A loop tyrosine, with a proline and an aspartate just after it, was the landmark of this site on an AraC family transcriptional regulator from Streptomyces. The binder was an antibody Fv. All structures and binding outcomes here came from a structure prediction model, and none was measured in an assay.

Target sequence: MSTLPLTDLSVPLRALRLIGSEFAYLPAPSVSVTPVYPDRLELLFHGDGFAAFEVWREVLKLPAEGVVHRVQSSGSIGVLIVHGAFAGAEIRLVGFAPVLYPEPVGLGAGAPA

Starting Fv: VH: QVQLVQSGAEVKKPGASVKVSCKAFGYTFTNSYIHWVRQAPGQGLEWVGWIDPGDGDTRYAQKFQGRVTMTRDTSISTAYMELSRLRSDDTAVYYCARRRLKKGRLFDSWGQGTMVTVSS VL: DIQMTQSPSSVSASVGDRVTIACQASQYIDNRLNWYQQRPGKAPQLLIYKASTLQSGVPSRFSGSGSGTDFTLTINSLQPEDFATYYCQQVFEAPYTFGGGTKLEIK

Predicted complex (target, then binder):
């Protein structure tokens, strides 16, 4: 496999520019464009919740029923992933946030189990 | 030398599930998407979804969301598509097809197809 | 979803004829269009990608053209092995939808 020319990344790069022009009010993501996935625009959000992920998902019209929820192997970070499209690019939207456990600690009685 | 070999024909009752396999030969399995496409008898082609065998990521056409599950086993270079709550209009030949990550958006290798018949 | 309209649904032609098959997208898809050939009982085979690029091993009598919403597949000087069903597919945005097919029959 020879290296890809920069022009092979033009679709996700143009999609990002269009989003930045049309939706300048959105929270800023971490952005990944890579020759490993040359059709993909990946948008990542790290925070104390999933608010930025949800705002971006709604604006880009990515369906809620396609959202996958995972927990990282540590058990402390939740991950939301959804796929979509914008301006011909394959969108991957990813949110990371701490997992909060309101029940097991809230009982407080010396976690017997 | 690229080849995709699918599991054999299935006959199912409405309400059942079916799981079709697609074994890849002749390339690095994790370097390409596997797409699934179906074709009802005498009808055209319909895209079902894809799986990325590298990390197990999937995307499904809205019509199949909630009824289709795509998985893979990288140790045997095999992708799977499971369709649940089968209806008579799910009767079709189901194909797997390779889309290389770095070649663009073309399906350059197809499995031989798996006929799934749903009849009461 | 992007709808792909293919015409005609069938065509009868003789060996040596020139045949043109049309495909129209319901919205702009740039050049992200593939053409496939399917013989009876067989899986589809890729002929053309990016509207006009021939896949390796495809005879030069096949050609594709178009961009935006209107696309054509042309077969010059039909051969006996060309009698099959032809499908277009947009690959601009998932779901990657197909045209309804064009059955090419021998006259």
């Amino acid at each position: 496999m020879s290296t890809l020319p920069l022009t092979d990344l033009s679709v996700p790069l143009r999609a990002l520019r269009l989003i930045g022009s049309e939706f300048a009010y959105l929270p800023a993501p971490s952005v990944s464009v890579t020759p490993v996935y040359p059709d993909r625009l990946e948008l990542l959000f790290h925070g104390d919740g999933f608010a930025a992920f949800e705002v971006w998902r709604e604006v880009l019209k990515l369906p809620a029923e396609g959202v996958v929820h995972r927990v990282q192997s540590s058990g402390s970070i939740g991950v939301l992933i959804v796929h979509g499209a914008f301006a011909g690019a394959e969108i991957r939207l990813v949110g990371f946030a701490p997992v909060l456990y309101p029940e097991p600690v809230g009982l407080g009685a010396g976690a017997p189990a | 030398q690229v080849q995709l070999v699918q599991s054999g024909a299935e006959v199912k009752k409405p309400g059942a599930s079916v799981k079709v396999s697609c074994k890849a030969f002749g390339y690095t399995f994790t370097n390409s998407y596997i797409h699934w496409v179906r074709q009802a008898p005498g009808q055209g082609l319909e895209w079902v979804g894809w799986i990325d065998p590298g990390d197990g990521d999937t995307r499904y056409a809205q019509k199949f969301q909630g009824r289709v599950t795509m998985t893979r086993d990288t140790s045997i270079s095999t992708a799977y598509m499971e369709l649940s709550r089968l209806r008579s209009d799910d009767t079709a030949v189901y194909y797997c097809a390779r889309r290389r990550l770095k070649k663009g958006r073309l399906f350059d290798s197809w499995g031989q197809g798996t006929m799934v018949t749903v009849s009461s | 979803d992007i709808q792909m309209t293919q015409s005609p649904s069938s065509v009868s032609a003789s060996v040596g004829d020139r045949v043109t098959i049309a495909c129209q997208a319901s919205q702009y898809i740039d050049n992200r269009l593939n053409w496939y050939q399917q013989r009876p009982g067989k899986a589809p085979q890729l002929l053309i990608y990016k509207a006009s690029t021939l896949q390796s091993g495809v005879p030069s009598r096949f050609s594709g053209s178009g961009s935006g919403t209107d696309f054509t597949l042309t077969i010059n000087s039909l051969q006996p092995e060309d009698f099959a069903t032809y499908y277009c597919q947009q690959v601009f945005e998932a779901p990657y939808t197909f045209g309804g097919g064009t059955k090419l029959e021998i006259k």

Binder residues carry H: or L: for the heavy or light chain, and target residues have no prefix. Numbering is sequential along each chain and follows no antibody scheme. The parent sequence means the best design at the time of each trial.

In the starting model, that tyrosine, Tyr37, met H:Asp52 and H:Leu101. Arginines from CDR-H3 engaged the acidic Asp39 and Glu90, while CDR-H2 covered His83 and reached the basic Arg70 and Arg92. CDR-L3 lay against Ala85, Ala87 and Gly88.

Trial 1, H:S32T/H:K102G, ranked far worse than the starting design. H:Ser32 had made no lasting contact, and H:Lys102 had only brushed Met1, Leu4, Pro35, Val36 and Pro38, yet the variant could not be placed with confidence. Glycine may have loosened CDR-H3, but the effects of the two substitutions could not be separated.

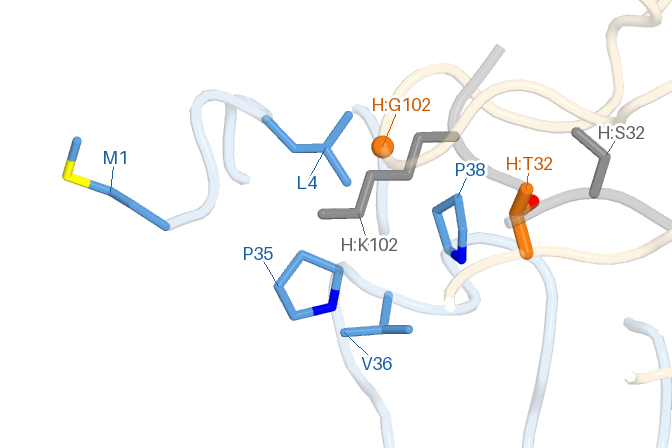
H:K102G and H:S32T with target Met1, Leu4, Pro35, Val36 and Pro38, showing old side chains in gray, new ones in orange and target residues in blue. Throughout, dashed lines are the polar contacts of just the one model drawn; the text goes by what most predictions agree on, which may be fewer bonds.

Trial 2 introduced H:Y33D/H:D57K and was predicted to impair binding severely. H:Asp57 had formed salt bridges with Arg70 and Arg92 and hydrogen-bonded to His83, while H:Tyr33 had lightly touched Tyr37, Arg40 and Glu90. No reliable complex emerged. A lysine facing arginines would be expected to repel them, although replacing the tyrosine ring may also have hurt.

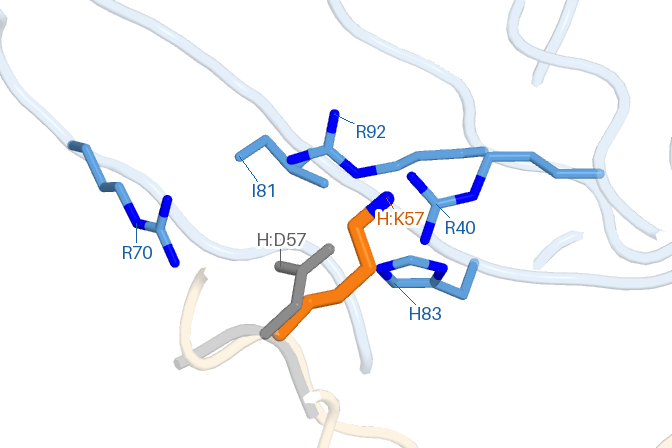
H:D57K overlaid on the earlier pose, with Arg40, Arg70, Ile81, His83 and Arg92.

In trial 3, H:L101W made the Fv much less likely to bind, by the model. The leucine had rested against Tyr37, and with tryptophan there was no dependable pose. The bulky indole was probably more than the space beside that target loop could take.

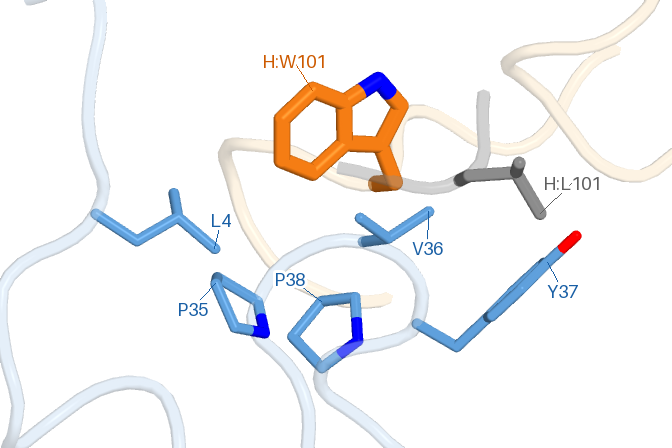
H:L101W beside Leu4 and the target stretch from Pro35 to Pro38.

The pair H:G104Q/L:R32L, in trial 4, ranked far worse. H:Gly104 had no persistent partner and L:Arg32 only grazed Val11, so direct contacts did not explain why the model could no longer settle on a complex. One possibility was that CDR-H3 needed the backbone freedom of glycine.

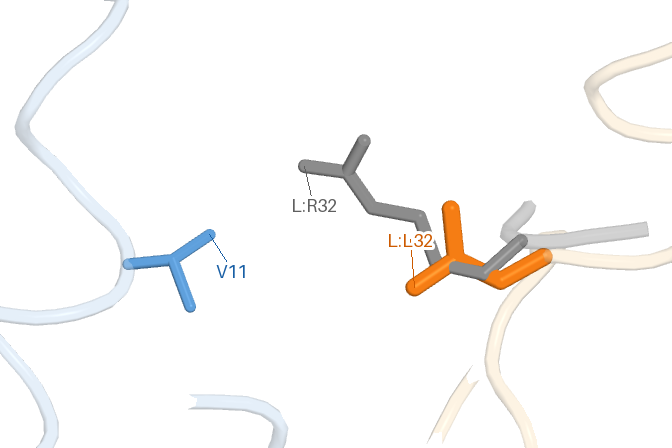
L:R32L with target Val11.

Trial 5 combined H:Y33V/H:R105A and was predicted to be highly damaging. H:Arg105 had lain against Asp39, formed a salt bridge with it and hydrogen-bonded to the Gly88 backbone. Alanine has neither the reach nor the charge for that, which could account for the uncertain pose, though H:Tyr33 was shortened at the same time.

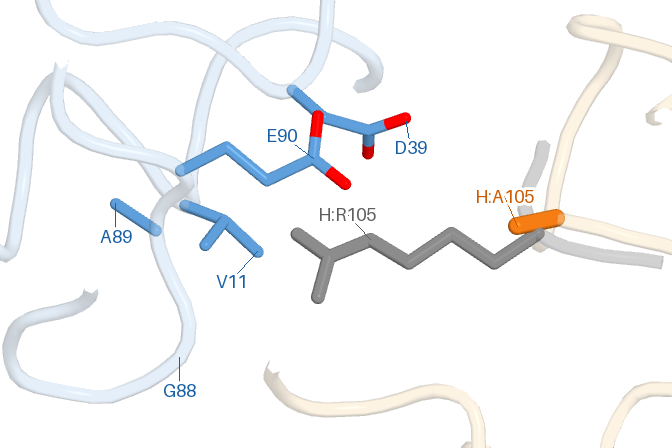
H:R105A superimposed on the earlier pose, near Val11, Asp39, Gly88, Ala89 and Glu90.

With L:F92Y, trial 6 ranked better and became the parent sequence. The phenylalanine in CDR-L3 had contacted Ala87 and Gly88, and the tyrosine stayed against Gly88, where the lack of a side chain lets a flat ring approach the backbone. Elsewhere, H:Lys102 gained packing against Leu4. The new hydroxyl showed no hydrogen bond to the target, so the local contacts left the gain unexplained.

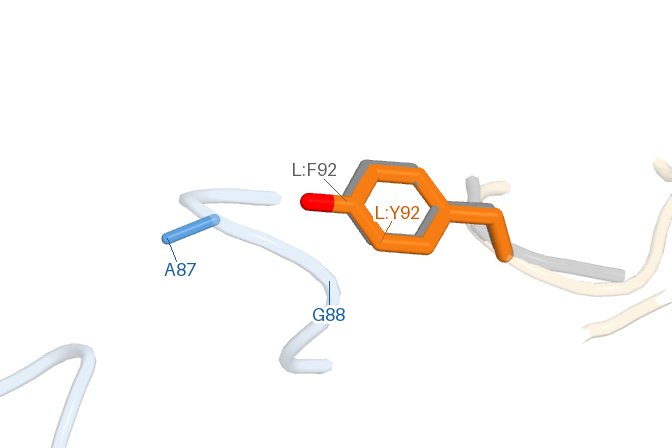
L:F92Y next to Ala87 and Gly88.

Trial 7 tested H:K103D, which was predicted to impair binding greatly. The lysine had held no steady contact, yet the aspartate variant had no trustworthy placement. Electrostatics offered a plausible reason: Asp8 lay nearby and the same loop served Asp39 and Glu90, so reversing a positive charge may have made CDR-H3 a poorer match for an acidic surface.

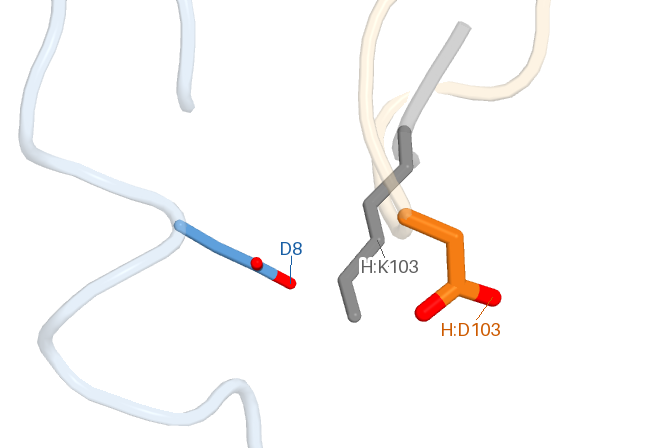
H:K103D with target Asp8.

H:R99H/L:Y92F followed in trial 8 and ranked far below the parent sequence. H:Arg99 had made salt bridges to Asp39 and Glu90, and the variant gave no convincing complex. The light-chain substitution merely restored the starting phenylalanine, which had supported a defined interface, so the evidence pointed to H:R99H. Histidine is shorter and mostly neutral, and probably could not span those carboxylates.

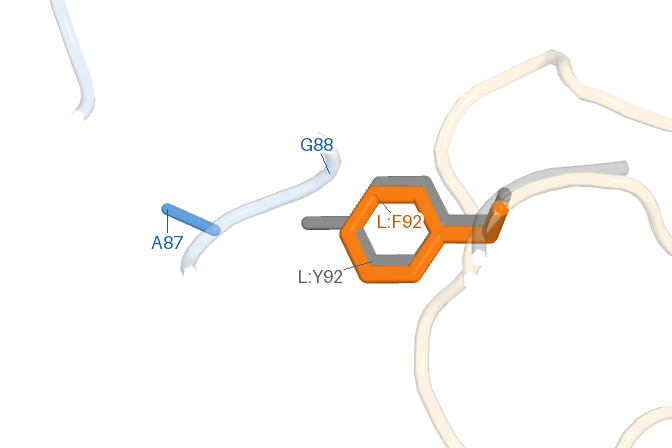
L:Y92F laid onto the earlier pose beside Ala87 and Gly88.

Trial 9, L:Y96H, left the Fv far less likely to bind, by the model. The tyrosine had hydrogen-bonded to Glu90, and without it the pose became uncertain. Histidine can donate a hydrogen bond too, but its shorter reach may have left the glutamate out of range.

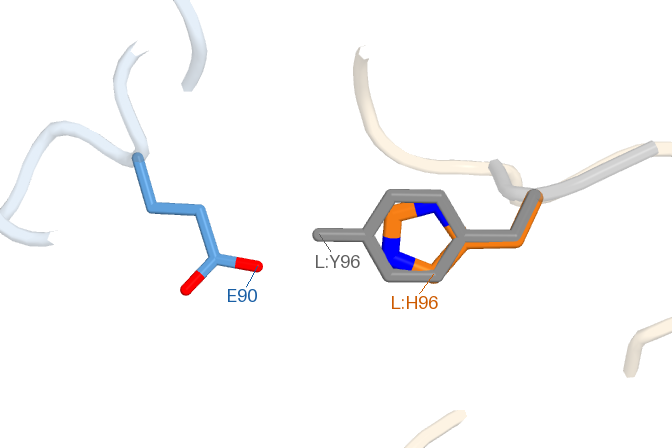
L:Y96H overlaid on the earlier pose with Glu90.

In trial 10, H:K102F was predicted to be very damaging. In the parent sequence this lysine hydrogen-bonded to Ser2 and leaned on Leu4, whereas the phenylalanine variant could not be docked reliably. The target's N-terminus seemed to suit a flexible chain with a polar tip better than a rigid, nonpolar ring.

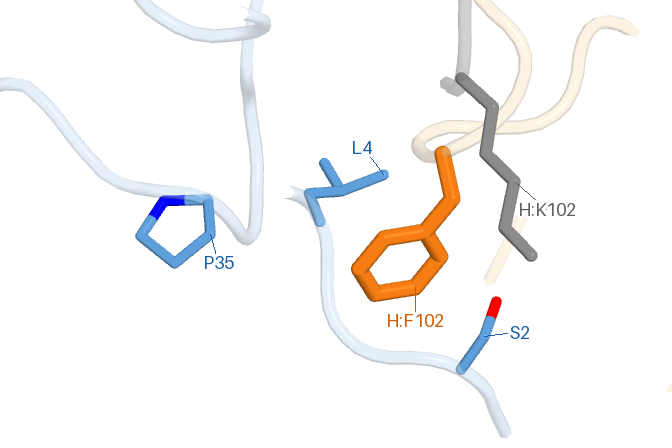
H:K102F placed on the earlier pose, with Ser2, Leu4 and Pro35.

Trial 11 paired H:Y33D/H:K103Y and ranked much worse. H:Tyr33 by then donated or accepted a hydrogen bond with Arg40, while H:Lys103 still had no regular partner. The model found no secure arrangement for the variant. Aspartate might look like a match for Arg40, but it removed a ring and put negative charge near Glu90, and CDR-H3 lost a positive charge as well. Either substitution could have been responsible.

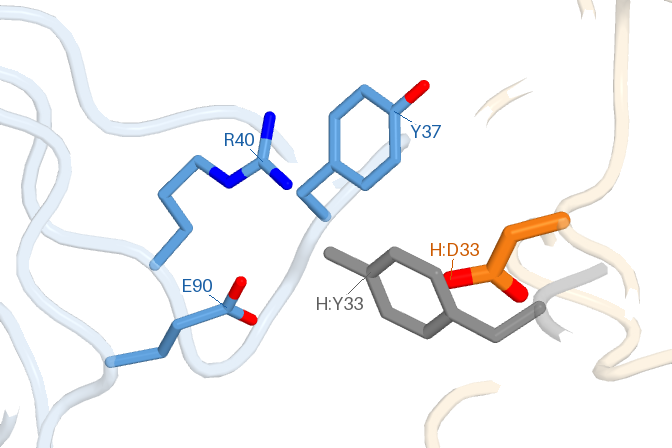
H:Y33D among Tyr37, Arg40 and Glu90.

For trial 12, H:Y33H/H:D57G, the prediction was a large impairment of binding. The substitutions removed the tyrosine that bonded to Arg40 and the carboxylate that held His83 and Arg92. With no credible pose to inspect, the loss could not be divided between them.

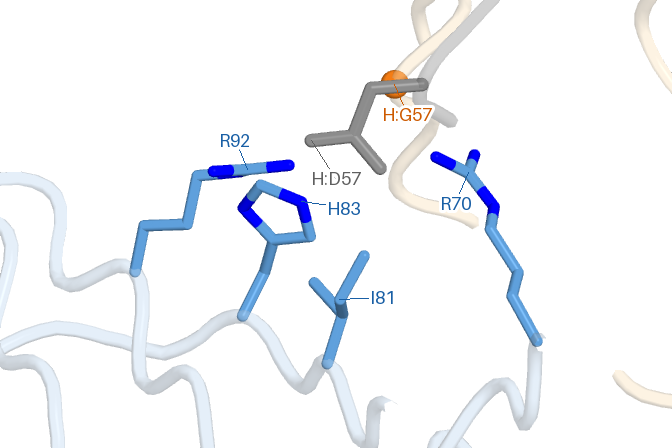
H:D57G superimposed on the earlier pose, with Arg70, Ile81, His83 and Arg92.

Trial 13 made the single substitution H:D57W and ranked far worse. The aspartate's hydrogen bond to His83 and salt bridge to Arg92 gave way to an unresolved complex. This isolated position 57 and suggested that a large aromatic surface could not stand in for a small anion at this basic patch.

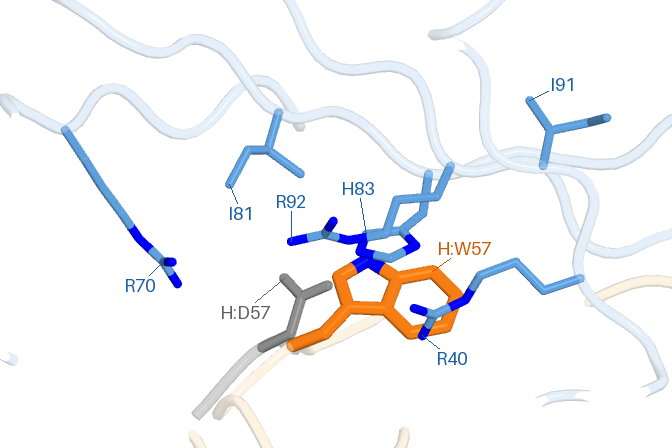
H:D57W laid onto the earlier pose amid Arg40, Arg70, Ile81, His83, Ile91 and Arg92.

Trial 14, H:G54N/H:L101H, was predicted to improve binding, and both substitutions were carried forward. H:Gly54 had offered no stable contact, whereas the asparagine hydrogen-bonded to Tyr37. H:Leu101 had only skimmed Val36, Pro38 and Asp39 in the parent sequence, whereas the histidine packed against Tyr37. H:Lys102 meanwhile lost its packing with Leu4.

CDR-H2 and CDR-H3 thus both tightened around the same tyrosine, whose ring and hydroxyl invite aromatic and polar partners. Histidine's compact ring may have fitted where tryptophan's had not, but neither substitution was tried alone, so the credit stayed with the pair.

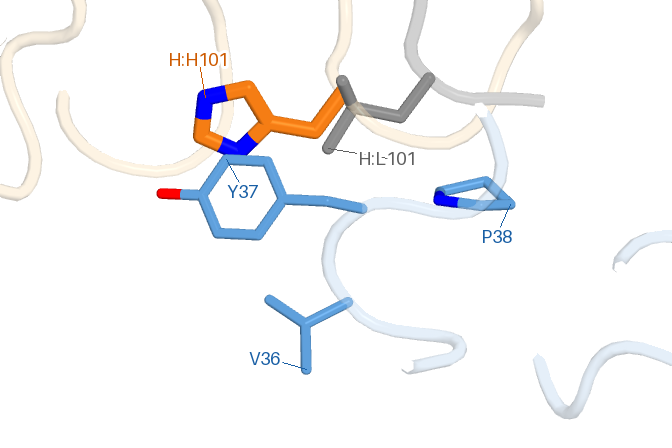
H:L101H beside Val36, Tyr37 and Pro38.

With H:D52F/H:R99Y in trial 15, the Fv was much less likely to bind, by the model. H:Asp52 had both touched and hydrogen-bonded to Tyr37, and H:Arg99 had paired with Asp39 and Glu90. No well-defined pose survived. Large neutral rings probably disrupted the polar pairing and may also have crowded the interface.

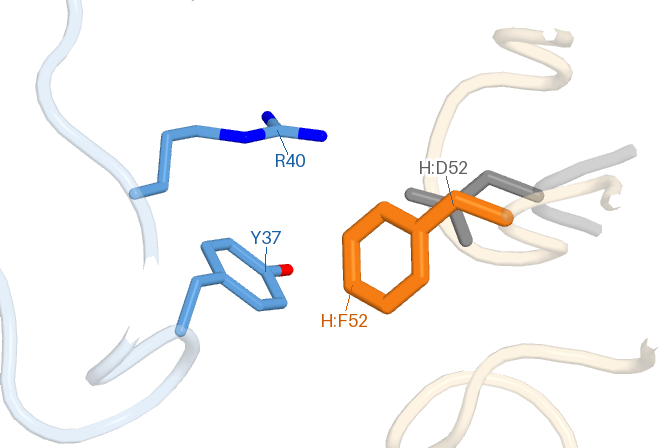
H:D52F with Tyr37 and Arg40.

Trial 16 brought in H:T58I/H:K102R, which was predicted to be advantageous and became the parent sequence. H:Lys102 had been making only glancing contacts. The arginine packed against Met1, Leu4, Val36 and Pro38 and hydrogen-bonded to the backbones of Ser2 and Pro35. Position 58 stayed peripheral, with threonine brushing His83 and isoleucine brushing Val68 as well, and the hydrogen bond from H:Gln62 to Glu65 disappeared.

Arginine keeps the flexible stem and charge of lysine but ends in a broad group that can donate to several carbonyls, a good fit for the space between the N-terminus and the Tyr37 loop. The contacts made it the likelier contributor, although no variant separated it from H:T58I.

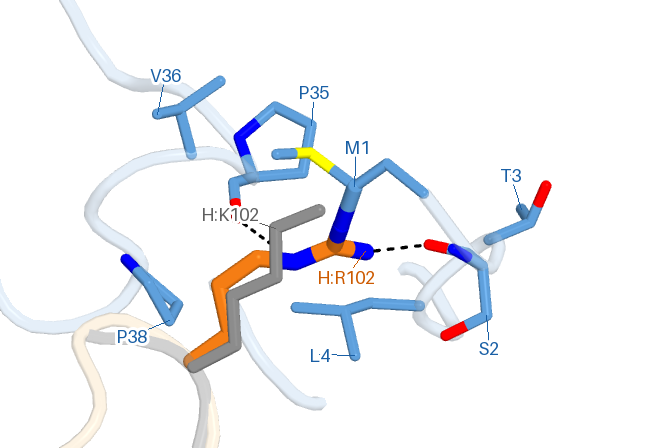
H:K102R with target Met1 to Leu4, Pro35, Val36 and Pro38.

In trial 17, H:D57G/H:R105K ranked far worse. Glycine kept only a faint touch on His83, giving up the aspartate's hydrogen bond there and its salt bridge to Arg92. H:Lys105 still lay against Asp39, but its salt bridge went to Glu90 and it lacked the arginine's bond to the Gly88 backbone.

The changes spread. H:Arg99 lost its salt bridge to Asp39, and H:Arg102 lost its packing with Met1 and Leu4. New interactions appeared, namely a hydrogen bond from H:Tyr33 to Glu90 and salt bridges from H:Asp52 to Arg40 and from H:Asp55 to Arg92, but they evidently did not compensate. Keeping the charge at position 105 did not preserve the network, though the glycine could equally have driven the decline.

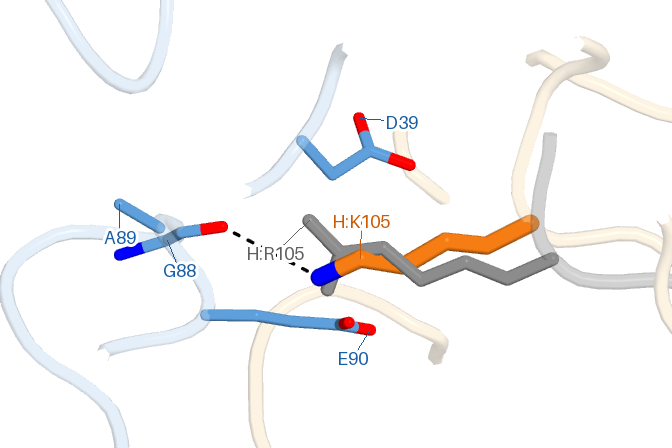
H:R105K near Asp39, Gly88, Ala89 and Glu90.

Trial 18, L:T53N, was predicted to be tolerated, ranking about level with the parent sequence, and was not kept. Neither threonine nor asparagine at this CDR-L2 position made a sustained contact, consistent with a mild polar exchange away from the interface.

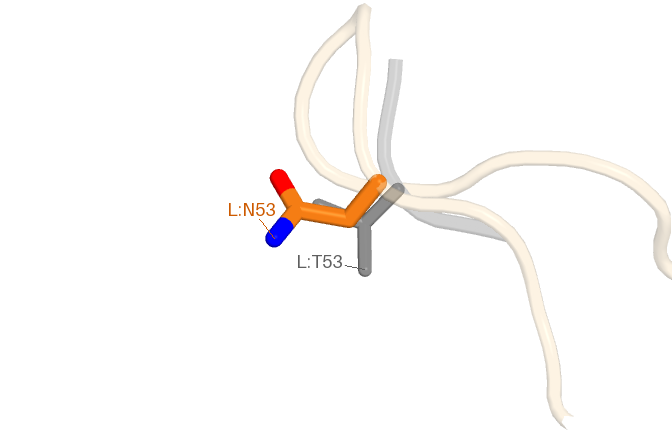
L:T53N, with no target residue close enough to be drawn.

The best design overall was the one from trial 16. It carried H:G54N/H:T58I/H:L101H/H:K102R/L:F92Y, ranked far better than the start and had a confidently predicted interface.

Final Fv: VH: QVQLVQSGAEVKKPGASVKVSCKAFGYTFTNSYIHWVRQAPGQGLEWVGWIDPNDGDIRYAQKFQGRVTMTRDTSISTAYMELSRLRSDDTAVYYCARRRHRKGRLFDSWGQGTMVTVSS VL: DIQMTQSPSSVSASVGDRVTIACQASQYIDNRLNWYQQRPGKAPQLLIYKASTLQSGVPSRFSGSGSGTDFTLTINSLQPEDFATYYCQQVYEAPYTFGGGTKLEIK

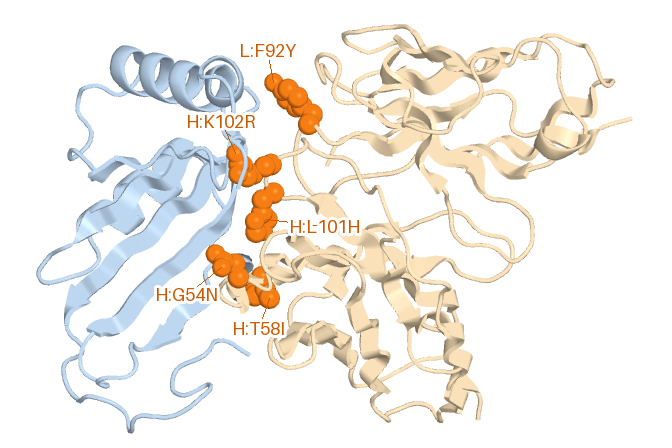
The whole final complex, with the target in pale blue, the binder in pale orange and the side chains that differ from the start as orange spheres.

The predictions favored a binder that surrounded Tyr37 with moderately sized rings and short polar side chains. H:Tyr33 and H:His101 supplied packing, H:Asp52 and H:Asn54 supplied hydrogen bonds, and H:Tyr33 also bonded to Arg40. At the acidic Asp39 and Glu90 they favored long donors, namely H:Arg99, H:Arg105 and L:Tyr96. The patch around His83 and Arg92 called for the opposite charge in H:Asp57, with H:Trp50 and H:Arg59 resting on the histidine. At the edges, the preferred design had a long, flexible cation, H:Arg102, against the target's N-terminus, L:Tyr92 over Gly88 and L:Glu93 against Ala85.

Single substitutions argued against tryptophan at H:57 or H:101, phenylalanine at H:102, aspartate at H:103 and histidine at L:96. Paired ones also warned, less specifically, against replacing H:Tyr33, H:Asp52 or the arginines facing the acidic patch. On the whole, the model favored keeping CDR-H3 positive, even where it made no direct contact, and preserving the central salt bridges while adding contacts around Tyr37 and the neighboring N-terminus.